# Side-chain replacements in a minibinder for a Naegleria MORN repeat protein

The target was a MORN repeat protein from Naegleria.

Target sequence: MSTANAKDKKTKPAGGKKEISDEERSGKCLFYFNDDITYDGEWILNEETMQKQKHGFGIYKDGTNTYEGNFENDIINGKGKMTWANGAQYEGDFVKGQMEGIGVYIWPNKTQKYEGTFVNNKMHGKGRYTSEDGKVWKGYFYDGKGENLERELM

Starting binder sequence: EETQEEINRRLSENSPERDLKLFQISSLLKALAIVENEMKAARGAGKEKRRHLRLHKRQILERMAFLLGTADPSIFEELLEMIKAAQ

This is the structural model for those sequences.
């Protein structure tokens, strides 16, 4: 992490024109950005800005939210698990910062969940919804809404 | 027994899209505050370091502009509260 407020802050070489070693291009470290924001994970150097970016597997916490999973150049990408302050959770695929692919979303009450396809952060495509009473409904979802859902029997 | 309408009402109780977007925008606001402080501390530093910080700020702002441009209007009230709290 270049000049960020990190507990294990590494200083950049003065001048910044020397050859960049492999150790300076990527690594894994715990960073503290301020009192509440941490990143513990893999990073890569952005050679345009000379700033370290989240890249690879890591855990980002902002005091109340947690993301554990893959990043690509500071963007959530690949497999990951998001836990929000309100108690909601998502675990599954991310593409360029969006829930996209297969995933499970669990409502804050922990009794409702959706398992299935996401597109552009929304439930979309084939999926299963579990209601508070444990009944499972399956079918197709469009723009966050189920259509012609059928009760899954046993 | 639940109806299709009742199921869709329950699906809308929380919005994964809204929740993720707010998290991402909040993260970028925090990153922006950090880079602004570093730019202030770098006023006596060399031109290359200041240029790198300006590029970094620009990249943060570009990402924020994209997220805001694709955001559902319902999140803007929450955004205003986050901005007020950061002041």

All structures and binding outcomes here were computational predictions, and none was measured.

## 1. Q4I and Q24L

Replacing binder Q4 with isoleucine and Q24 with leucine left predicted binding essentially unchanged. Q4, in helix 1, had hydrogen-bonded to the target backbone at G146, N148 and L149 and rested against E147, whereas isoleucine touched only L149. In helix 2, leucine gave up the bond from Q24 to the target's G97 backbone. The binder gained backbone hydrogen bonds to target T3 and N73, which may have offset these losses. The starting sequence remained the best design so far.

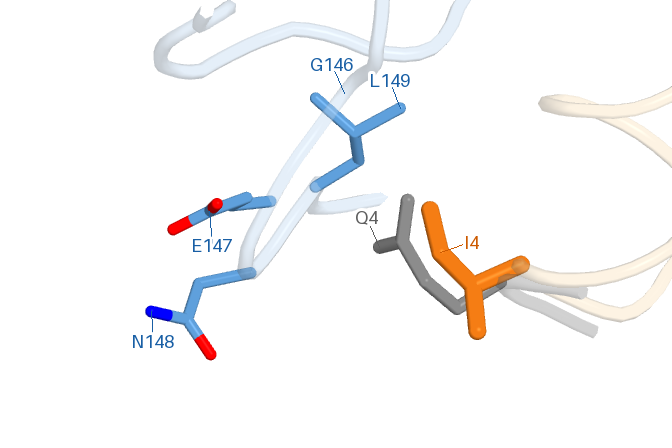
Q4I beside target G146, E147, N148 and L149, with the old side chain gray, the new one orange and target residues blue. Only one of the repeated predictions is pictured each time, with dashes for its possible hydrogen bonds; some don't hold up in repeat predictions, and the text doesn't count them.

## 2. E17K and E48A

Predicted binding was reduced by E17K with E48A. Binder E17, in helix 2, had formed a salt bridge with target K122. Lysine stayed against N121 and K122 and gained a backbone hydrogen bond with N121, but put two positive charges close together. Binder E48, in helix 3, had only grazed the target, so the charge reversal seemed the likelier cause.

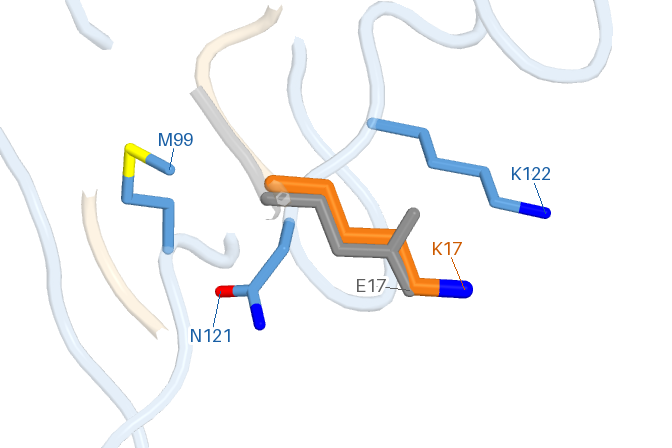
E17K near target M99, N121 and K122.

## 3. L11F and N14Q

The variant carrying L11F and N14Q showed no appreciable change in predicted binding. Binder L11, in helix 1, lay against target W107, M123, Y129, F141 and K145, and phenylalanine kept all but K145, as suited a largely aromatic patch. In the following loop, Q14 preserved contact with target W107 and P108 and added hydrogen bonds to Y105 and W107, while binder E2 lost its bond to W137.

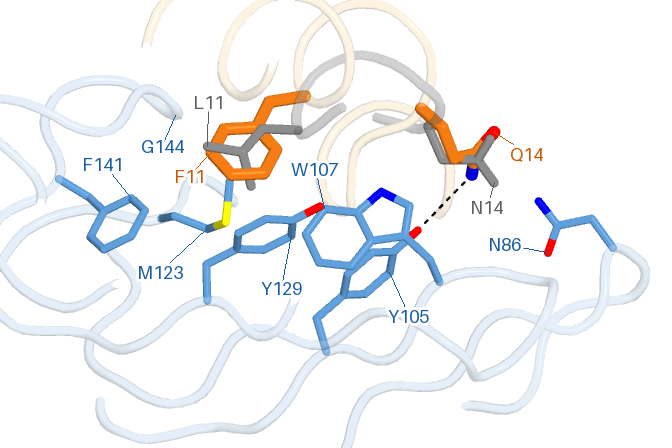
L11F and N14Q among target N86, Y105, W107, M123, Y129 and F141.

## 4. N14Q

On its own, N14Q also left predicted binding unchanged. The longer amide still lay against target W107 and P108, and its backbone now hydrogen-bonded to W107. Binder D19 also gained a bond to target N86. Evidently, extra hydrogen bonds in a model did not guarantee a benefit.

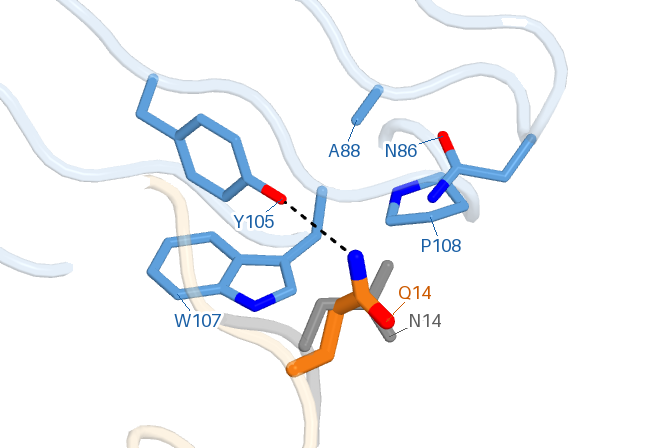
N14Q near target Y105, W107 and P108.

## 5. E2R and E17I

Combining E2R with E17I greatly reduced predicted binding. Binder E2, near the N terminus, had touched and hydrogen-bonded to target W137, though it sat close to the similarly charged D133. Arginine removed that like-charge pairing but found no lasting contact. I17 remained against target N121 and K122 without the salt bridge, and binder D19 lost its bond to Y105. Either replacement could have contributed.

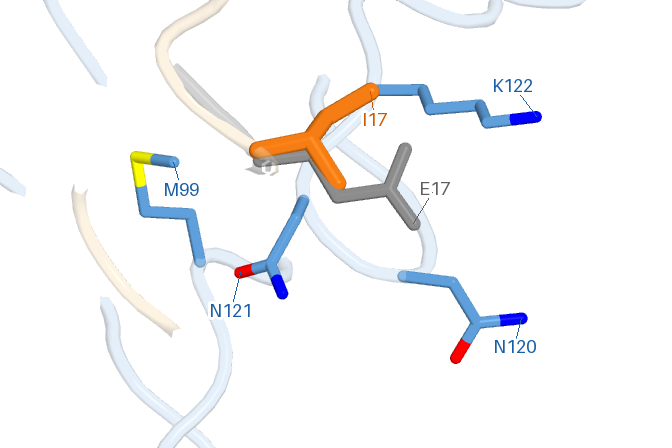
E17I beside target M99, N120, N121 and K122.

## 6. E17I and D19E

With E17I and D19E together, predicted binding was reduced. Isoleucine again could not pair with the charge of target K122. Nearby in helix 2, binder E19 kept the aspartate's contact and backbone hydrogen bond with target W84, but exchanged a bond to Y105 for one to N86. The lost salt bridge was a plausible cause, although this pair did not isolate it.

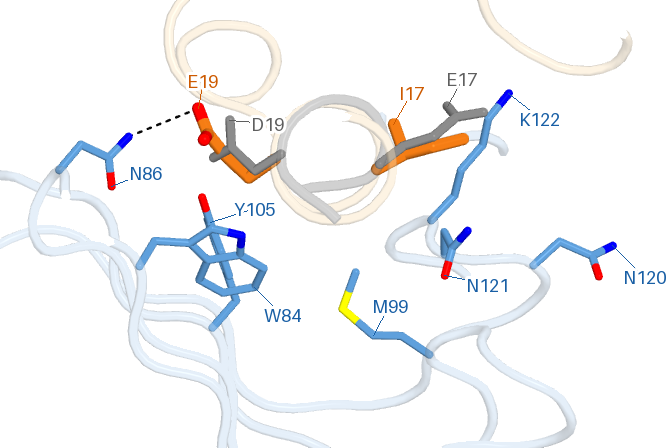
D19E and E17I near target W84, N86, Y105, N121 and K122.

## 7. L55H and Q59H

Introducing L55H and Q59H into helix 3 reduced predicted binding. Binder L55 had leaned on target E48, and Q59 had hydrogen-bonded to N46 and E48. Neither histidine held a contact, and binder H56 also lost touch with target T49. The rings probably could not reproduce the fit of the leucine and the flexible amide, loosening this part of the interface.

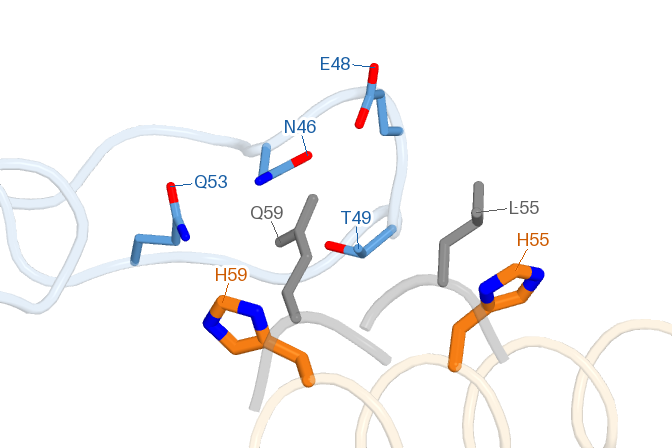
Q59H and L55H facing target N46, E48, T49 and Q53.

## 8. R10M and R63S

R10M with R63S made no real difference to predicted binding. Binder R10, in helix 1, had only brushed target W107, Q112, Y129 and S131, and methionine was similarly peripheral. In helix 3, serine gave up the faint contacts of R63 with target D74 and I75. Neither arginine appeared to contribute much in this design.

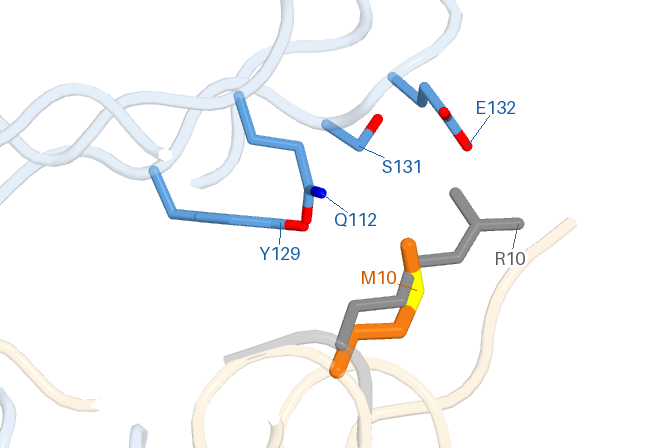
R10M near target Q112, Y129, S131 and E132.

## 9. L20E and L53E

Predicted binding was reduced when L20E and L53E were made together. Binder L20, in helix 2, had nestled among target W84, F94, Q98 and M99. Glutamate hydrogen-bonded to W84 and touched N121, but lost the leucine's packing. L53, in helix 3, had hardly reached the target, so the likelier cost was placing a charge at a mostly hydrophobic site.

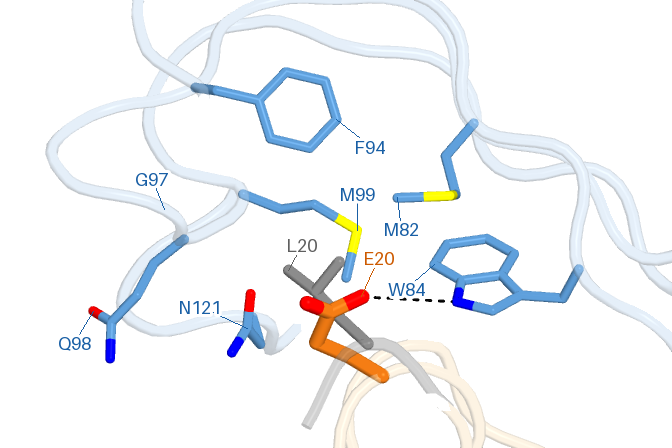
L20E among target W84, F94, Q98, M99 and N121.

## 10. E17L

The single replacement E17L greatly reduced predicted binding. Leucine stayed against target N121 and K122 and made a backbone hydrogen bond with N121, but could not form the salt bridge. Every variant that removed this glutamate had lost ground, suggesting that its negative charge mattered more than simply filling the space. The contacts did not explain why leucine fared worse than the variant with lysine here.

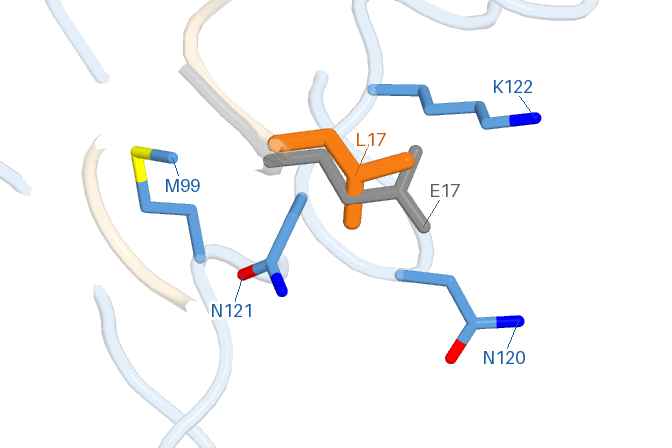
E17L beside target M99, N120, N121 and K122.

## 11. S27K

S27K reduced predicted binding. The small hydroxyl of binder S27, in helix 2, had hydrogen-bonded to target Y60, which lysine only skimmed. Binder L20 also lost contact with target F94, and H52 with T49 and M50, although new hydrogen bonds appeared elsewhere. The long, charged side chain may have disturbed how the helices sat on the target.

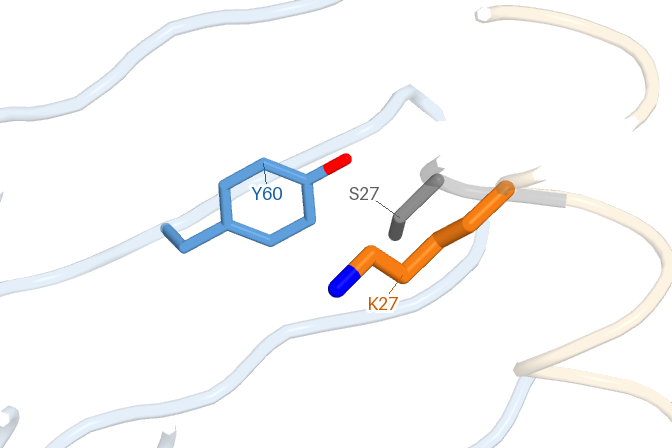
S27K next to target Y60.

## 12. K21L

Predicted binding improved with K21L, and this variant became the best design so far. Binder K21, in helix 2, had made no persistent target contact, and leucine came only into light contact with N121. So small a change in contacts did not explain the gain. Leucine may have stabilized the helix, or it may have helped to remove a positive charge in the vicinity of target K122.

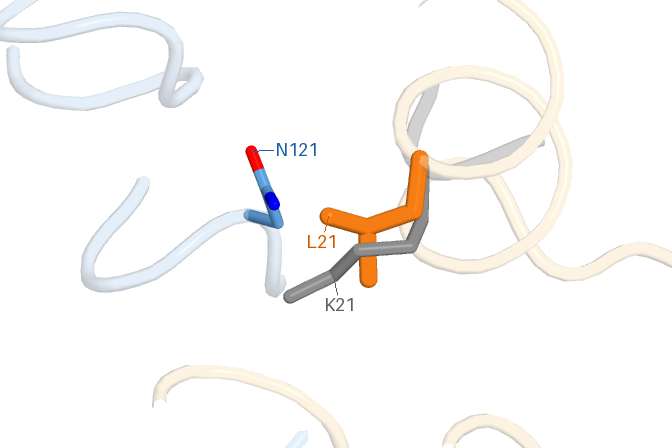
K21L near target N121.

## 13. F23V and H52R

Added to the K21L design, F23V and H52R left predicted binding about the same. Binder F23, in helix 2, had spanned target Y60, D62, N65 and M82, whereas the smaller valine reached only N65. In helix 3, R52 kept the histidine's contacts with target T49 and M50. Either the aromatic ring was dispensable or arginine compensated for its loss. Neither replacement was kept.

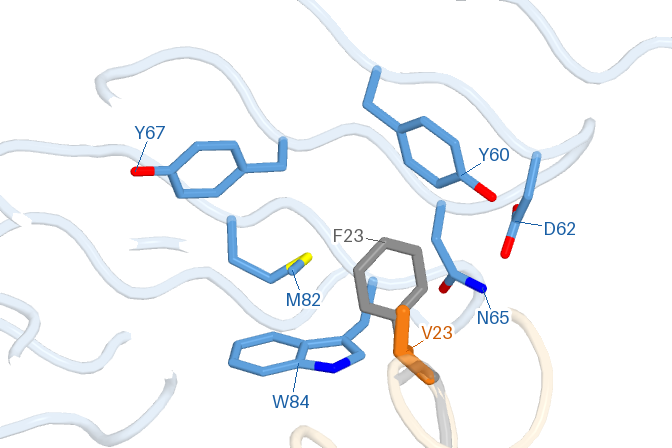
F23V near target Y60, D62, N65 and M82.

## 14. L11W

Enlarging the binder's position 11 with L11W left predicted binding unchanged. Tryptophan met the same target residues as leucine: W107, M123, Y129, F141 and K145. Elsewhere, binder I7 lost contact with target L149 and S27 lost its bond to Y60. As with phenylalanine, the patch seemed to accept a larger hydrophobic group without rewarding it.

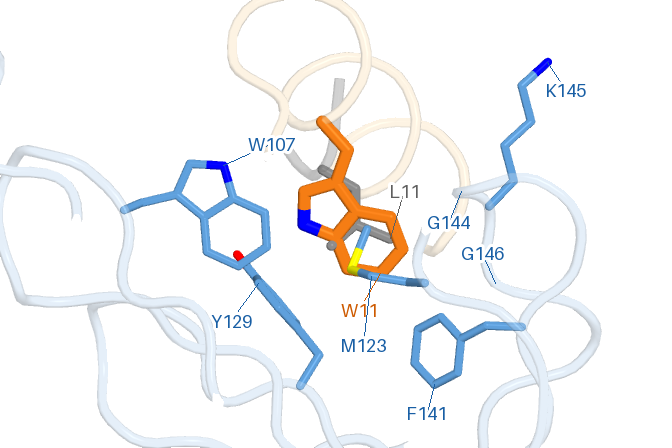
L11W among target W107, M123, Y129, F141 and K145.

## 15. I7M and N14E

There was no clear change in predicted binding with I7M and N14E. In helix 1, methionine preserved the contacts of binder I7 with target Y129, W137 and L149. E14 lost the asparagine's bond to target Y105 and its contact with P108, but gained a backbone bond to W107. Binder L11 lost contact with target F141 and K145, while R10 gained a bond to Y129, so gains and losses may have balanced.

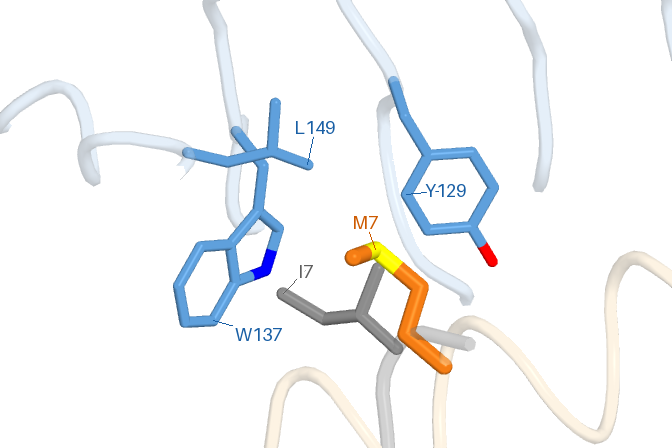
I7M, from the paired variant, against target Y129, W137 and L149.

## 16. I7M

Predicted binding was likewise unchanged by I7M alone. Methionine again covered target Y129, W137 and L149, with some rearrangement of contacts around binder L11 and N14. This hydrophobic surface appeared to suit a branched or an unbranched side chain about equally, and isoleucine was retained.

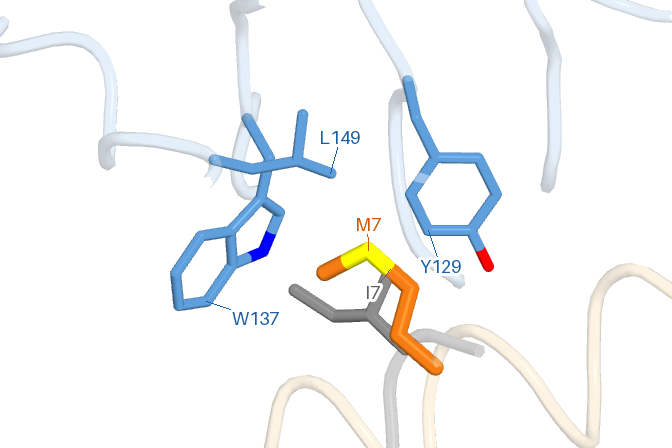
I7M against target Y129, W137 and L149.

## 17. D19Q and I34R

D19Q with I34R, both in helix 2, improved predicted binding and joined K21L in the best design so far. Binder Q19 kept the contact and backbone bond with target W84 and added a hydrogen bond to N86. I34 had touched target T3 and N34, while arginine lay along F33 and N34, where its long side chain could suit both an aromatic and a polar neighbor. Binder P16 also gained contact with target M123, and the backbones of E13 and N14 bonded to W107 and Y105, respectively.

Neither replacement was tested alone, so the credit could not be divided. A bond to N86 had also appeared in variants that did not improve.

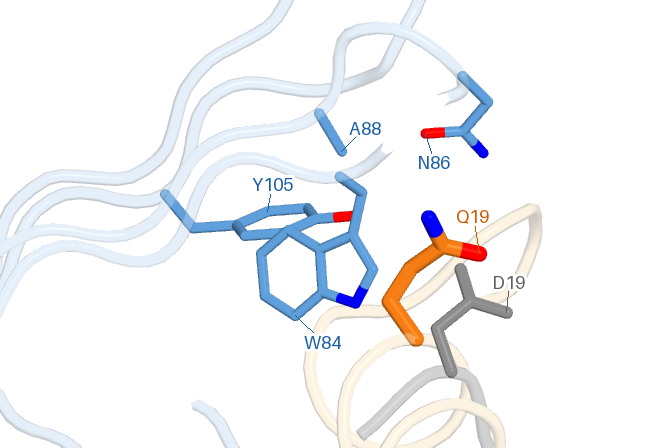
D19Q near target W84, N86, A88 and Y105.

## 18. P16D

P16D greatly reduced predicted binding and was not kept. Binder P16, at the start of helix 2, had fitted against target M99, Y105, F118 and M123. Aspartate hydrogen-bonded to Y105 but lost the other contacts. The bond from binder Q19 to target N86 and the salt bridge from K30 to D62 also disappeared. A carboxylate was probably a poor match for this hydrophobic patch, and proline's rigidity may also have helped position the helix.

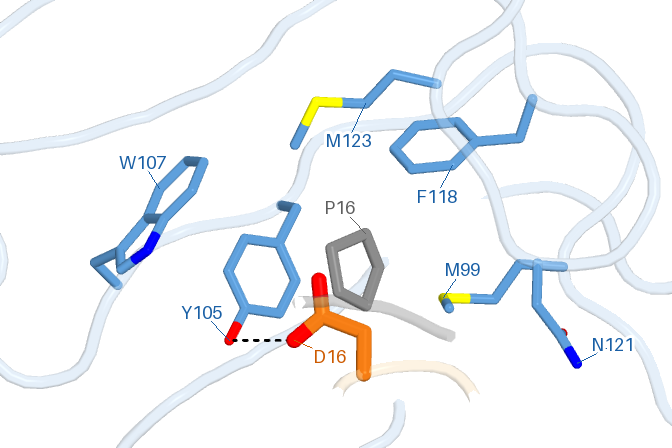
P16D among target M99, Y105, F118 and M123.

## The final design and what the target favored

The best design overall came from variant 17 and carried D19Q, K21L and I34R. Its predicted binding was improved over the start, and its interface was modelled with confidence.

Final binder sequence: EETQEEINRRLSENSPERQLLLFQISSLLKALARVENEMKAARGAGKEKRRHLRLHKRQILERMAFLLGTADPSIFEELLEMIKAAQ

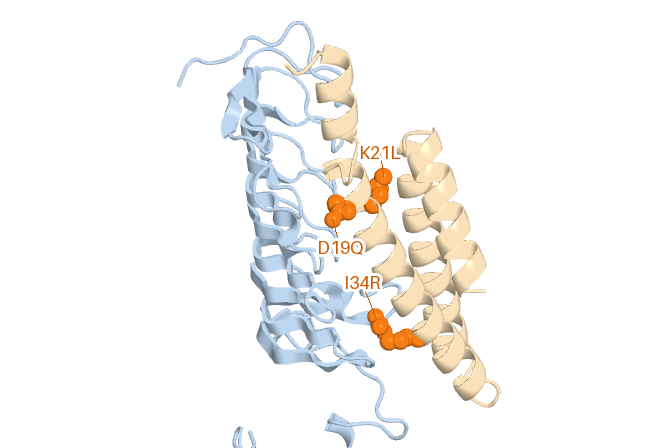
The final complex, with the target pale blue, the binder pale orange and side chains that differ from the start as orange spheres.

The predictions favored hydrophobic side chains at binder positions 7, 11, 16 and 20. I7 and L11 covered the target surface formed by W107, M123, Y129, W137 and F141, where other hydrophobic residues were tolerated without gain. P16 and L20 met the neighboring patch around W84, M99, Y105 and F118, and variants with an acidic residue at either position fared worse.

Among polar positions, the predictions favored glutamate at 17, facing target K122, although in the final model E17 only lay against that lysine and binder D72 supplied the salt bridge. They also favored serine over lysine at 27, and L55 with Q59 over a pair of histidines, even though these were not among the final model's main contacts. Binder Q4, N8 and Q24 bonded to the target backbone and K30 paired with target D62, but the variants did not show any of these to be essential.

The predicted gains came from leucine at 21, at the edge of the interface, and from Q19 with R34, beside target W84 and F33, respectively. The changes to avoid, according to the models, were removing the acid at 17, putting charge into the hydrophobic patch, placing a long basic residue at 27 and giving up the helix 3 contacts around target N46 and E48.